Q: The target is an effector-binding domain-containing protein from Myceligenerans, possibly just one domain of it.

Target sequence: MTVDPVITTRQASPYVGWRRTIHVDQFPEVADKIPVTLEWLEEHGVTVNGAPFFRYHVVRVPDHVDVSCCIPVEGESPVGPGMVADVLPAGRYAGVRHVGHPDGLVELTAQLVEWGTRTGRSWDVASDGSDDVWAGRVETYFSPPDVPIDQWETEVAIRLAD

Starting minibinder: MTFEEILEKMAKMDKEELKKFLRENSEEVSKSMYDMADSVKNSDLDPEEKYGKILTKIIRMLYIVFYKFFG

In silico complex, binder last:
């Protein structure tokens, strides 16, 4: 089964959250404070305007990922100690939807990246001398409470260079 | 409390109970995530399954909290 990516033009998406360079089994290092962060945002009247997402700046598995755990917000937002405020850049993204267990996302993402190469597109990724750095590579989870994992919906989206 | 016990408690709380819980127990919530990740890490699953399992458990907690405040 080949992927069938959808290219959309997206507005810039401001977010608050946490960013860490971690081994993949260390996800609490980037995510452990998000429950308290959500409470903080609600208490301070910050408008949250979308589903939480992960932004992968560097992917060098199994060694490490440089990842942000992101809560999309409307406009500029105050941040607490250690939190970051940043912007997922506007532009064209190729996205693929996944229904099912997240174990399938690694293969899906590989197929999406290969699709770009095969169809003559360029991803917005550049070397910093040590690693390839992705300008917009995101996993978005649409997983309301009580949804069984085999029915989870996610999107993988990667920013195109143009 | 374990990560799963915290999830079960949070799921039953209303918004105001959850606010108080998170303000009073932030370090325990953080520790429970680390303890959960360590438990998965020490299991006999292959590495990709461990990654997926840790991530899905964290996402489930985040979505419980997200829905109480913003859903």
């Amino acid at each position: 089964m080949t992927v069938d990516p959808v290219i959309t033009t997206r507005q810039a998406s401001p977010y608050v959250g946490w960013r860490r360079t971690i081994h993949v089994d260390q996800f609490p290092e980037v995510a452990d404070k998000i429950p308290v962060t959500l409470e903080w945002l609600e208490e301070h009247g910050v408008t949250v305007n979308g589903a939480p997402f992960f932004r992968y700046h560097v992917v060098r598995v199994p060694d490490h990922v440089d990842v942000s755990c992101c809560i999309p917000v409307e406009g500029e937002s105050p941040v607490g100690p250690g939190m970051v405020a940043d912007v997922l850049p506007a532009g064209r993204y190729a996205g693929v939807r996944h229904v099912g267990h997240p174990d399938g996302l690694v293969e899906l993402t590989a197929q999406l990246v290969e699709w770009g190469t095969r169809t003559g597109r360029s991803w917005d990724v550049a070397s910093d001398g040590s690693d390839d750095v992705w300008a917009g590579r995101v996993e978005t989870y649409f997983s309301p409470p009580d949804v069984p994992i085999d029915q989870w919906e996610t999107e993988v989206a990667i920013r195109l260079a143009d | 409390m374990t990560f799963e016990e915290i999830l079960e408690k949070m799921a039953k709380m209303d918004k105001e109970e959850l606010k108080k819980f998170l303000r009073e127990n932030s370090e325990e919530v953080s520790k429970s995530m680390y303890d959960m990740a360590d438990s998965v890490k020490n299991s006999d699953l292959d590495p990709e399954e461990k990654y997926g399992k840790i991530l899905t458990k964290i996402i489930r907690m985040l979505y419980i909290v997200f829905y109480k405040f913003f859903g």

A: Every structure and outcome here is computed rather than measured, with each effect resting on how a structure prediction model scores the interface.

Q: How does the first candidate, p.Tyr34His in the binder's second helix, fare?

A: It scores above the starting design and becomes the running best. Tyrosine lies against the target's Pro28, Glu29 and Asp32. Histidine keeps those contacts and adds a hydrogen bond to Asp32, so a smaller ring with a well-placed donor probably suits this acidic patch.

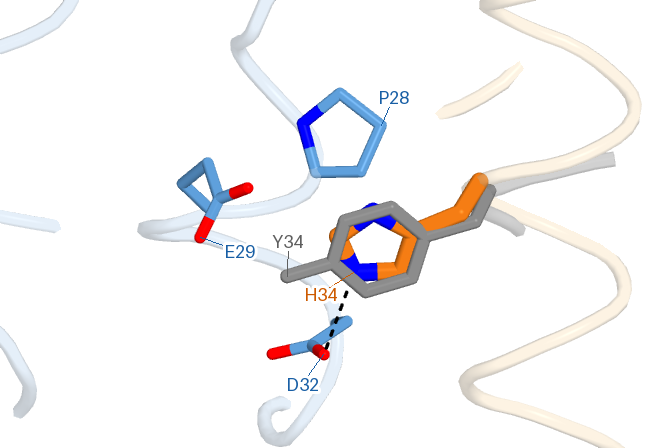
The p.Tyr34His site with target Pro28, Glu29 and Asp32, showing the old side chain in gray, the new in orange and target residues in blue. In every panel, a dashed line is a polar contact in that particular model; some don't hold up in repeat predictions, and the text doesn't count them.

Q: With His34 carried forward, what does p.Arg60Tyr do in the third helix?

A: It scores about level with the running best, so Arg60 stays. Both side chains rest against the target's Trp152, and trading a positive charge for an aromatic ring brings no new partner.

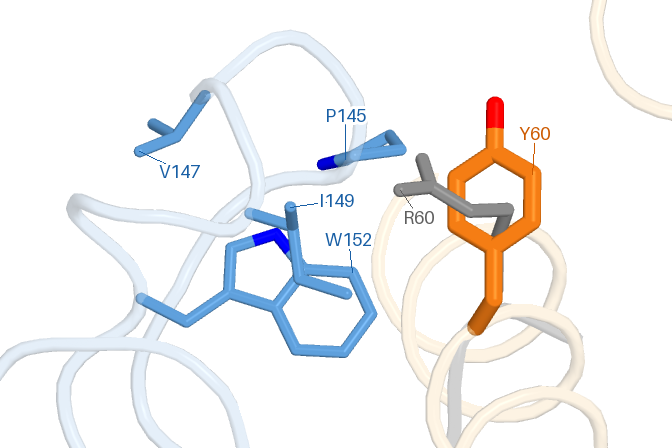
The p.Arg60Tyr site with target Pro145, Val147, Ile149 and Trp152.

Q: What about p.Lys53Ser, in the same helix?

A: The score is essentially unchanged, and the substitution is left behind. Lysine only grazes the target's Asp103, while serine has no consistent contact, suggesting that this position contributes little.

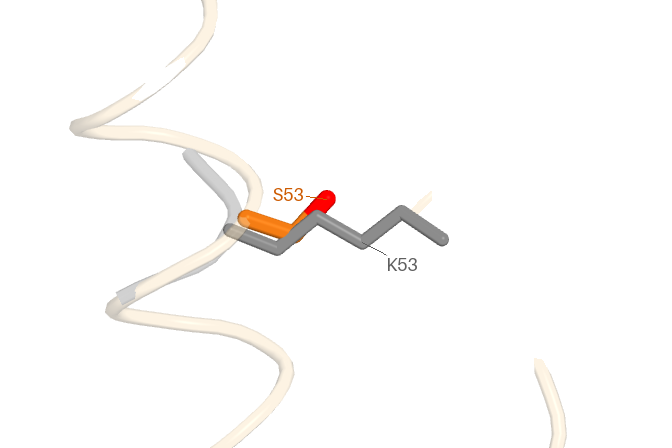
The p.Lys53Ser site, with no target residue near enough to draw.

Q: And p.Val65Leu, further along that helix?

A: This candidate roughly ties with the running best, which keeps Val65. Leucine meets the same target residues as valine, Pro35 and Leu38. The hydrophobic patch seems to accept the extra carbon without rewarding it.

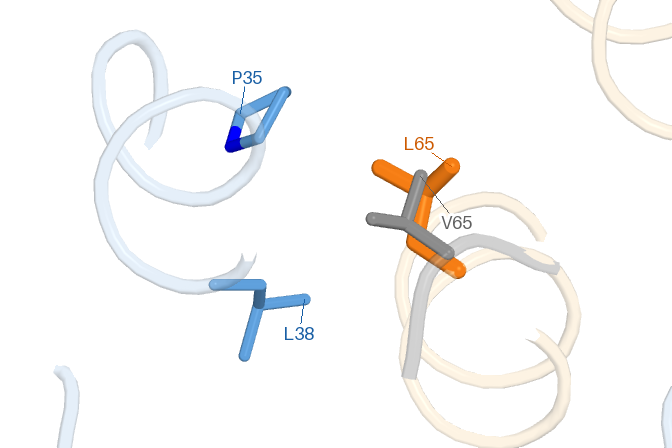
The p.Val65Leu site with target Pro35 and Leu38.

Q: What happens next door with p.Phe66Lys?

A: The score falls far below the running best. Phenylalanine sits against the target's Leu38, Val48 and Pro52, whereas lysine meets Ala51 and Phe142 in an altered pose. The binder's Lys15 and Lys19 also lose salt bridges to target Glu42 and Glu43, respectively. A long, charged side chain may be hard to accommodate on this largely nonpolar surface.

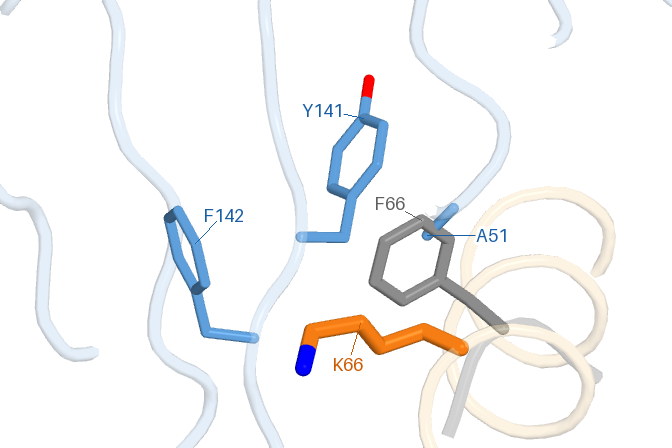
The p.Phe66Lys site with target Ala51, Tyr141 and Phe142, the old binder overlaid on the new pose.

Q: How does p.Leu22Phe, in the second helix, compare?

A: It comes in below the running best. Leucine touches the target's Pro35, and phenylalanine reaches Leu38 as well. However, salt bridges from binder Lys15 to target Glu42 and from binder Lys19 to target Glu43 disappear. The bulkier ring may disturb how this end of the helix sits.

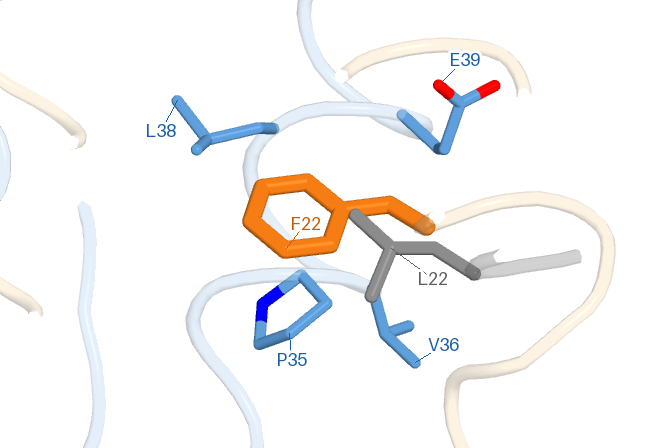
The p.Leu22Phe site with target Pro35, Val36, Leu38 and Glu39.

Q: And p.Leu22Tyr at the same position?

A: That also scores below the running best, so Leu22 remains. Tyrosine keeps the contact with target Pro35, adds Val36 and hydrogen bonds to the backbone of Asp32. Meanwhile, binder Lys19 loses its salt bridge to target Glu43, and binder His34 its close fit against target Asp32. Both aromatic replacements appear to gain local contacts at a cost elsewhere.

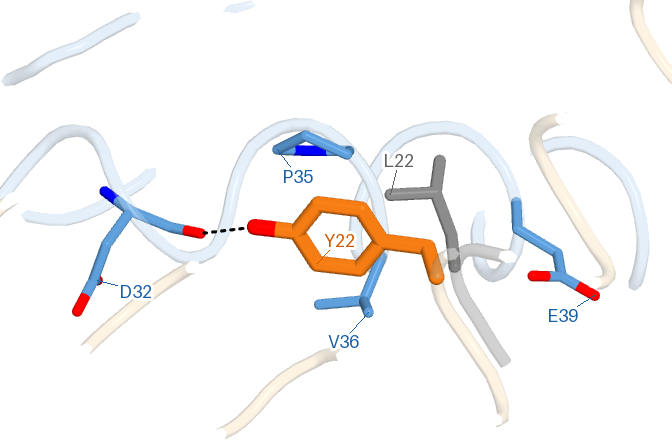
The p.Leu22Tyr site with target Asp32, Pro35, Val36 and Glu39.

Q: Back in the third helix, what comes of p.Phe66Asn?

A: It scores above the running best and takes its place. Asparagine gives up the ring's contacts with target Leu38 and Val48, keeps Pro52 and forms a hydrogen bond to the backbone of Gly50. In the binder's second helix, Leu22, Ser26 and Val29 gain contacts with target Glu39, Val36 and Pro35, respectively. A short, neutral amide seems able to satisfy a backbone group here, in a way that the long, charged lysine does not.

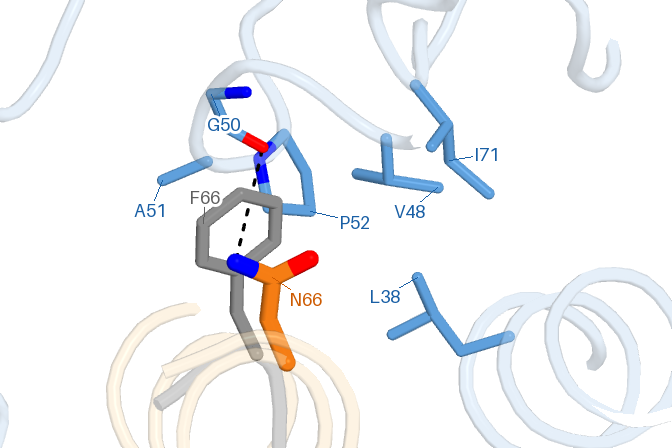
The p.Phe66Asn site with target Leu38, Val48, Gly50, Ala51, Pro52 and Ile71.

Q: With His34 and Asn66 in place, what does p.Leu62Ala do?

A: It drops below the running best. From the third helix, leucine nestles against the target's Ile34, Pro35 and Pro52, while alanine only brushes Ile34 and Leu38. Binder Asn66 also loses its backbone hydrogen bond to target Gly50. Leucine's bulk probably fills this hydrophobic space and helps position the nearby amide.

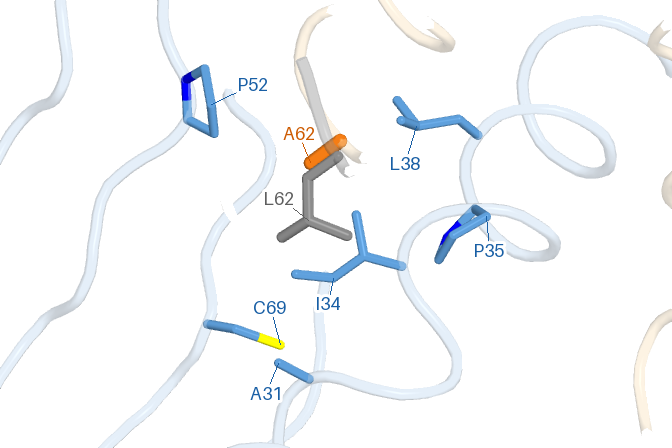
The p.Leu62Ala site with target residues including Ile34, Pro35, Leu38 and Pro52.

Q: What about p.Arg60Lys?

A: There is no appreciable change in score, and Arg60 is retained. In the running best, arginine only skims the target's Pro145, Ile149 and Trp152; lysine settles against Trp152. Together with the tyrosine result, this suggests a tolerant position.

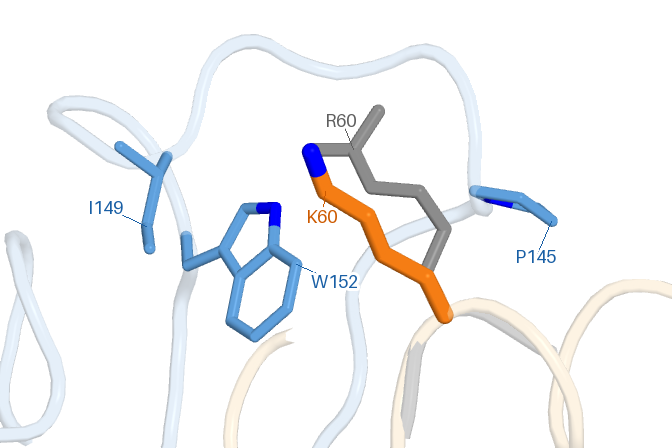
The p.Arg60Lys site with target Pro145, Ile149 and Trp152.

Q: How does p.Glu48Asp, early in the third helix, fare?

A: It scores on a par with the running best and is not kept. Either acid makes only a glancing contact with target Asp103, which may be why shortening it matters little. Binder Asn66 loses its hydrogen bond to target Gly50 here too, so that bond alone does not account for the outcomes.

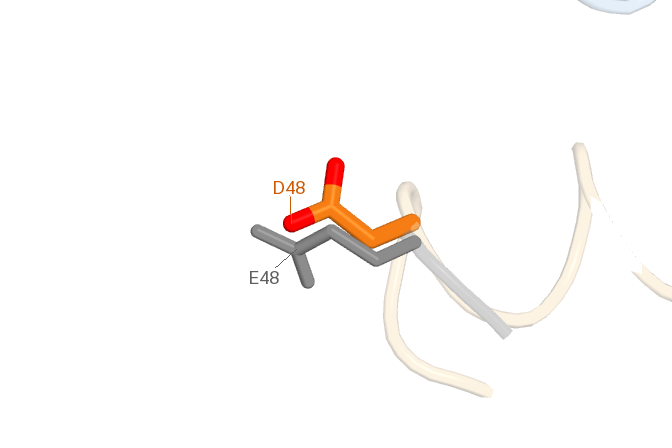
The p.Glu48Asp site, with no target residue close enough to show.

Q: In the second helix, what is the effect of p.Met33Asn?

A: The candidate lands far below the running best. Methionine spans the target's Pro28, Ala31 and Asp32. Asparagine keeps Ala31 and hydrogen bonds to Asp32 but loses Pro28, and binder Leu22 and Arg23 no longer lie snugly against target Glu39. The new bond apparently cannot replace a long, flexible nonpolar side chain.

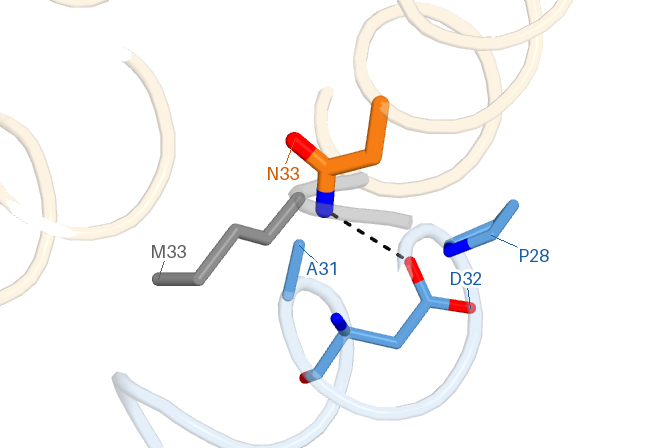
The p.Met33Asn site with target Pro28, Ala31 and Asp32.

Q: And p.Ser30Val, a turn earlier?

A: This scores far below the running best as well. Serine hydrogen bonds to the target's Asp32, while valine touches Asp32 and Lys33 without that bond. Replacing a small hydroxyl with a branched hydrocarbon likely crowds the carboxylate and deprives it of a partner.

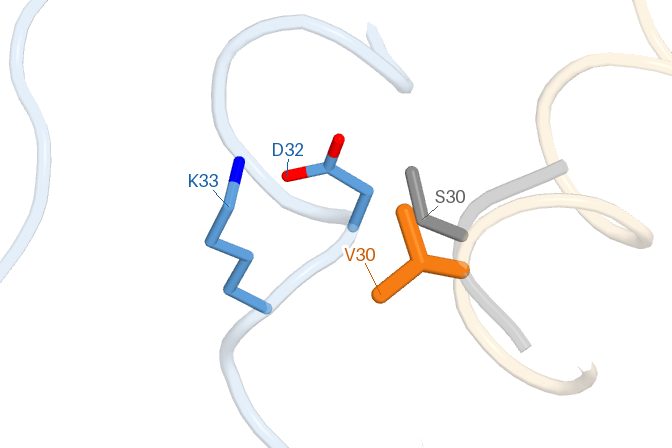
The p.Ser30Val site with target Asp32 and Lys33.

Q: What does p.Lys15Arg do near the start of that helix?

A: It puts the score below the running best. Arginine preserves the salt bridge to target Glu42 but lacks lysine's close fit against that residue, and binder Lys19 loses its bridge to target Glu43. Shape seems to matter here along with charge.

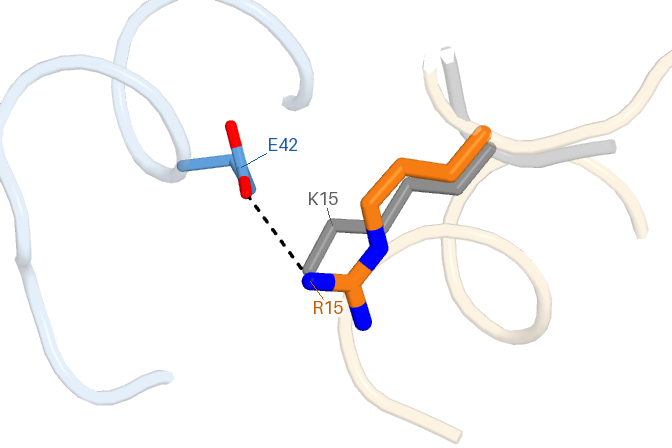
The p.Lys15Arg site with target Glu42.

Q: How about p.Ala37His, toward the helix's other end?

A: The result is far below the running best. Alanine sits against the target's Pro28. Histidine keeps that contact and hydrogen bonds to the backbone of target Asp25, but binder Lys41 and Ile54 both lose contact with Asp25. The ring is probably too large for such a close approach.

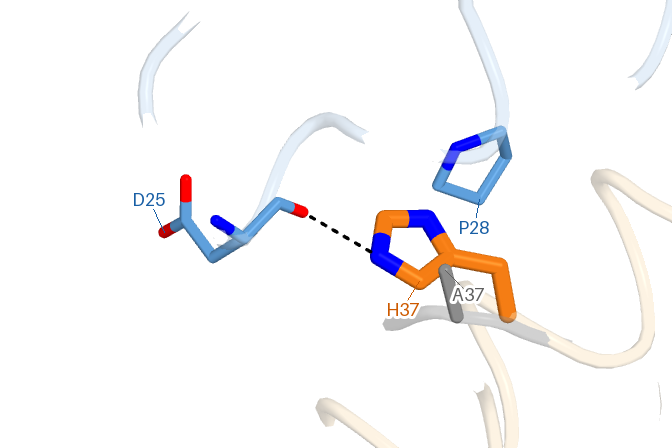
The p.Ala37His site with target Asp25 and Pro28.

Q: What happens with p.Val29Ala, in the middle of the second helix?

A: It scores below the running best. Valine leans on the target's Pro35, whereas alanine makes no lasting contact with the target. Removing the two methyl groups presumably leaves this nonpolar surface less well covered.

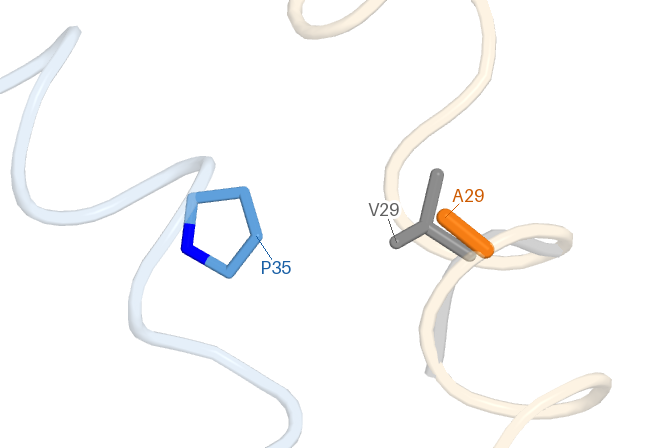
The p.Val29Ala site with target Pro35.

Q: And p.Phe69Arg, near the end of the third helix?

A: The score again falls below the running best. Phenylalanine lies across the target's Leu38, Glu39 and Glu42. Arginine instead meets Leu38 and Val48, forming no salt bridge with either glutamate, and binder Lys15 loses its bridge to target Glu42. A broad ring appears to serve this spot better than another positive charge.

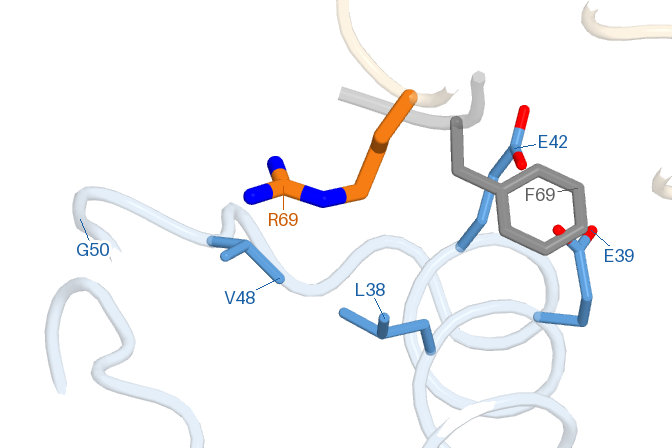
The p.Phe69Arg site with target Leu38, Glu39, Glu42, Val48 and Gly50.

Q: How does p.Arg23Lys, in the second helix, compare?

A: It scores below the running best. Arginine forms salt bridges with both Glu39 and Glu43 of the target; lysine still touches Glu39 but bridges only to Glu43. Arginine's wider charged group is probably better at engaging both acids.

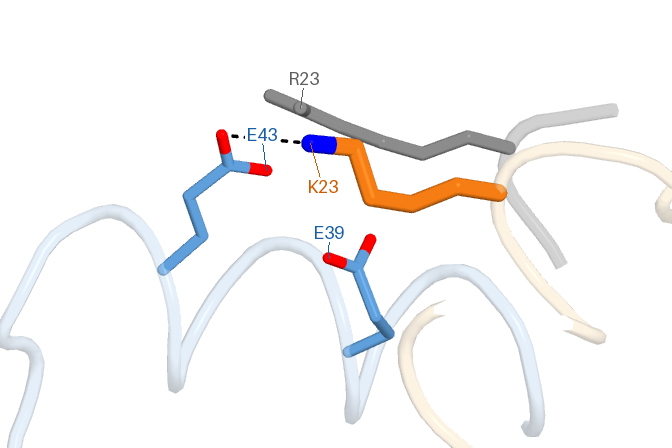
The p.Arg23Lys site with target Glu39 and Glu43.

Q: Which design is best overall?

A: The one carrying p.Tyr34His + p.Phe66Asn. It scores far above the starting design, and its interface is predicted with confidence.

Final sequence: MTFEEILEKMAKMDKEELKKFLRENSEEVSKSMHDMADSVKNSDLDPEEKYGKILTKIIRMLYIVNYKFFG

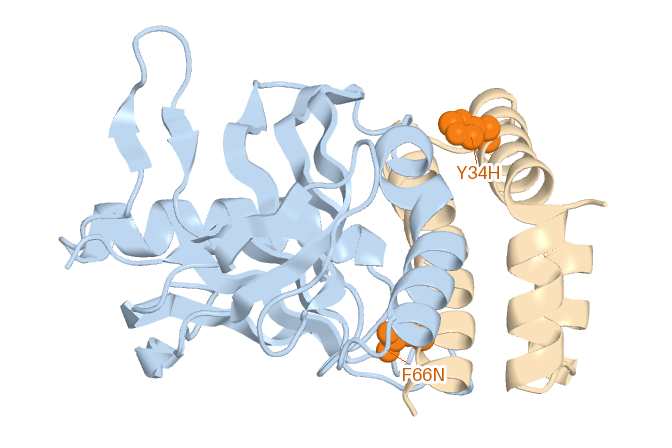
The whole final complex, with the target in pale blue, the binder in pale orange and side chains that differ from the start as orange spheres.

Q: What does this target want from a binder?

A: The predictions favor two helices that cover its nonpolar surface and place polar groups precisely. On the binder's second helix, they favor hydrogen bond donors at Ser30 and His34 for target Asp32, and positive charges at Lys15, Lys19 and Arg23 for target Glu39, Glu42 and Glu43. Nonpolar side chains do best when sized to the surface around target Pro28 and Pro35: medium at binder Leu22 and Val29, long at Met33 and small at Ala37.

On the binder's third helix, they favor hydrophobic bulk at Leu62, a ring at Phe69 and a short, neutral amide at Asn66. Binder Leu55, Ile58, Ile59, Tyr63 and Phe70 also carry the modelled interface, though no candidate tests them. Binder positions 48, 53, 60 and 65 tolerate the substitutions tried without benefit.

The predictions argue against rings at binder positions 22 and 37, trimming 29 or 62 to alanine, losing the hydroxyl at 30, a short polar residue at 33 and positive charge at 66 or 69. Even exchanging lysine and arginine at 15 or 23 is disfavored.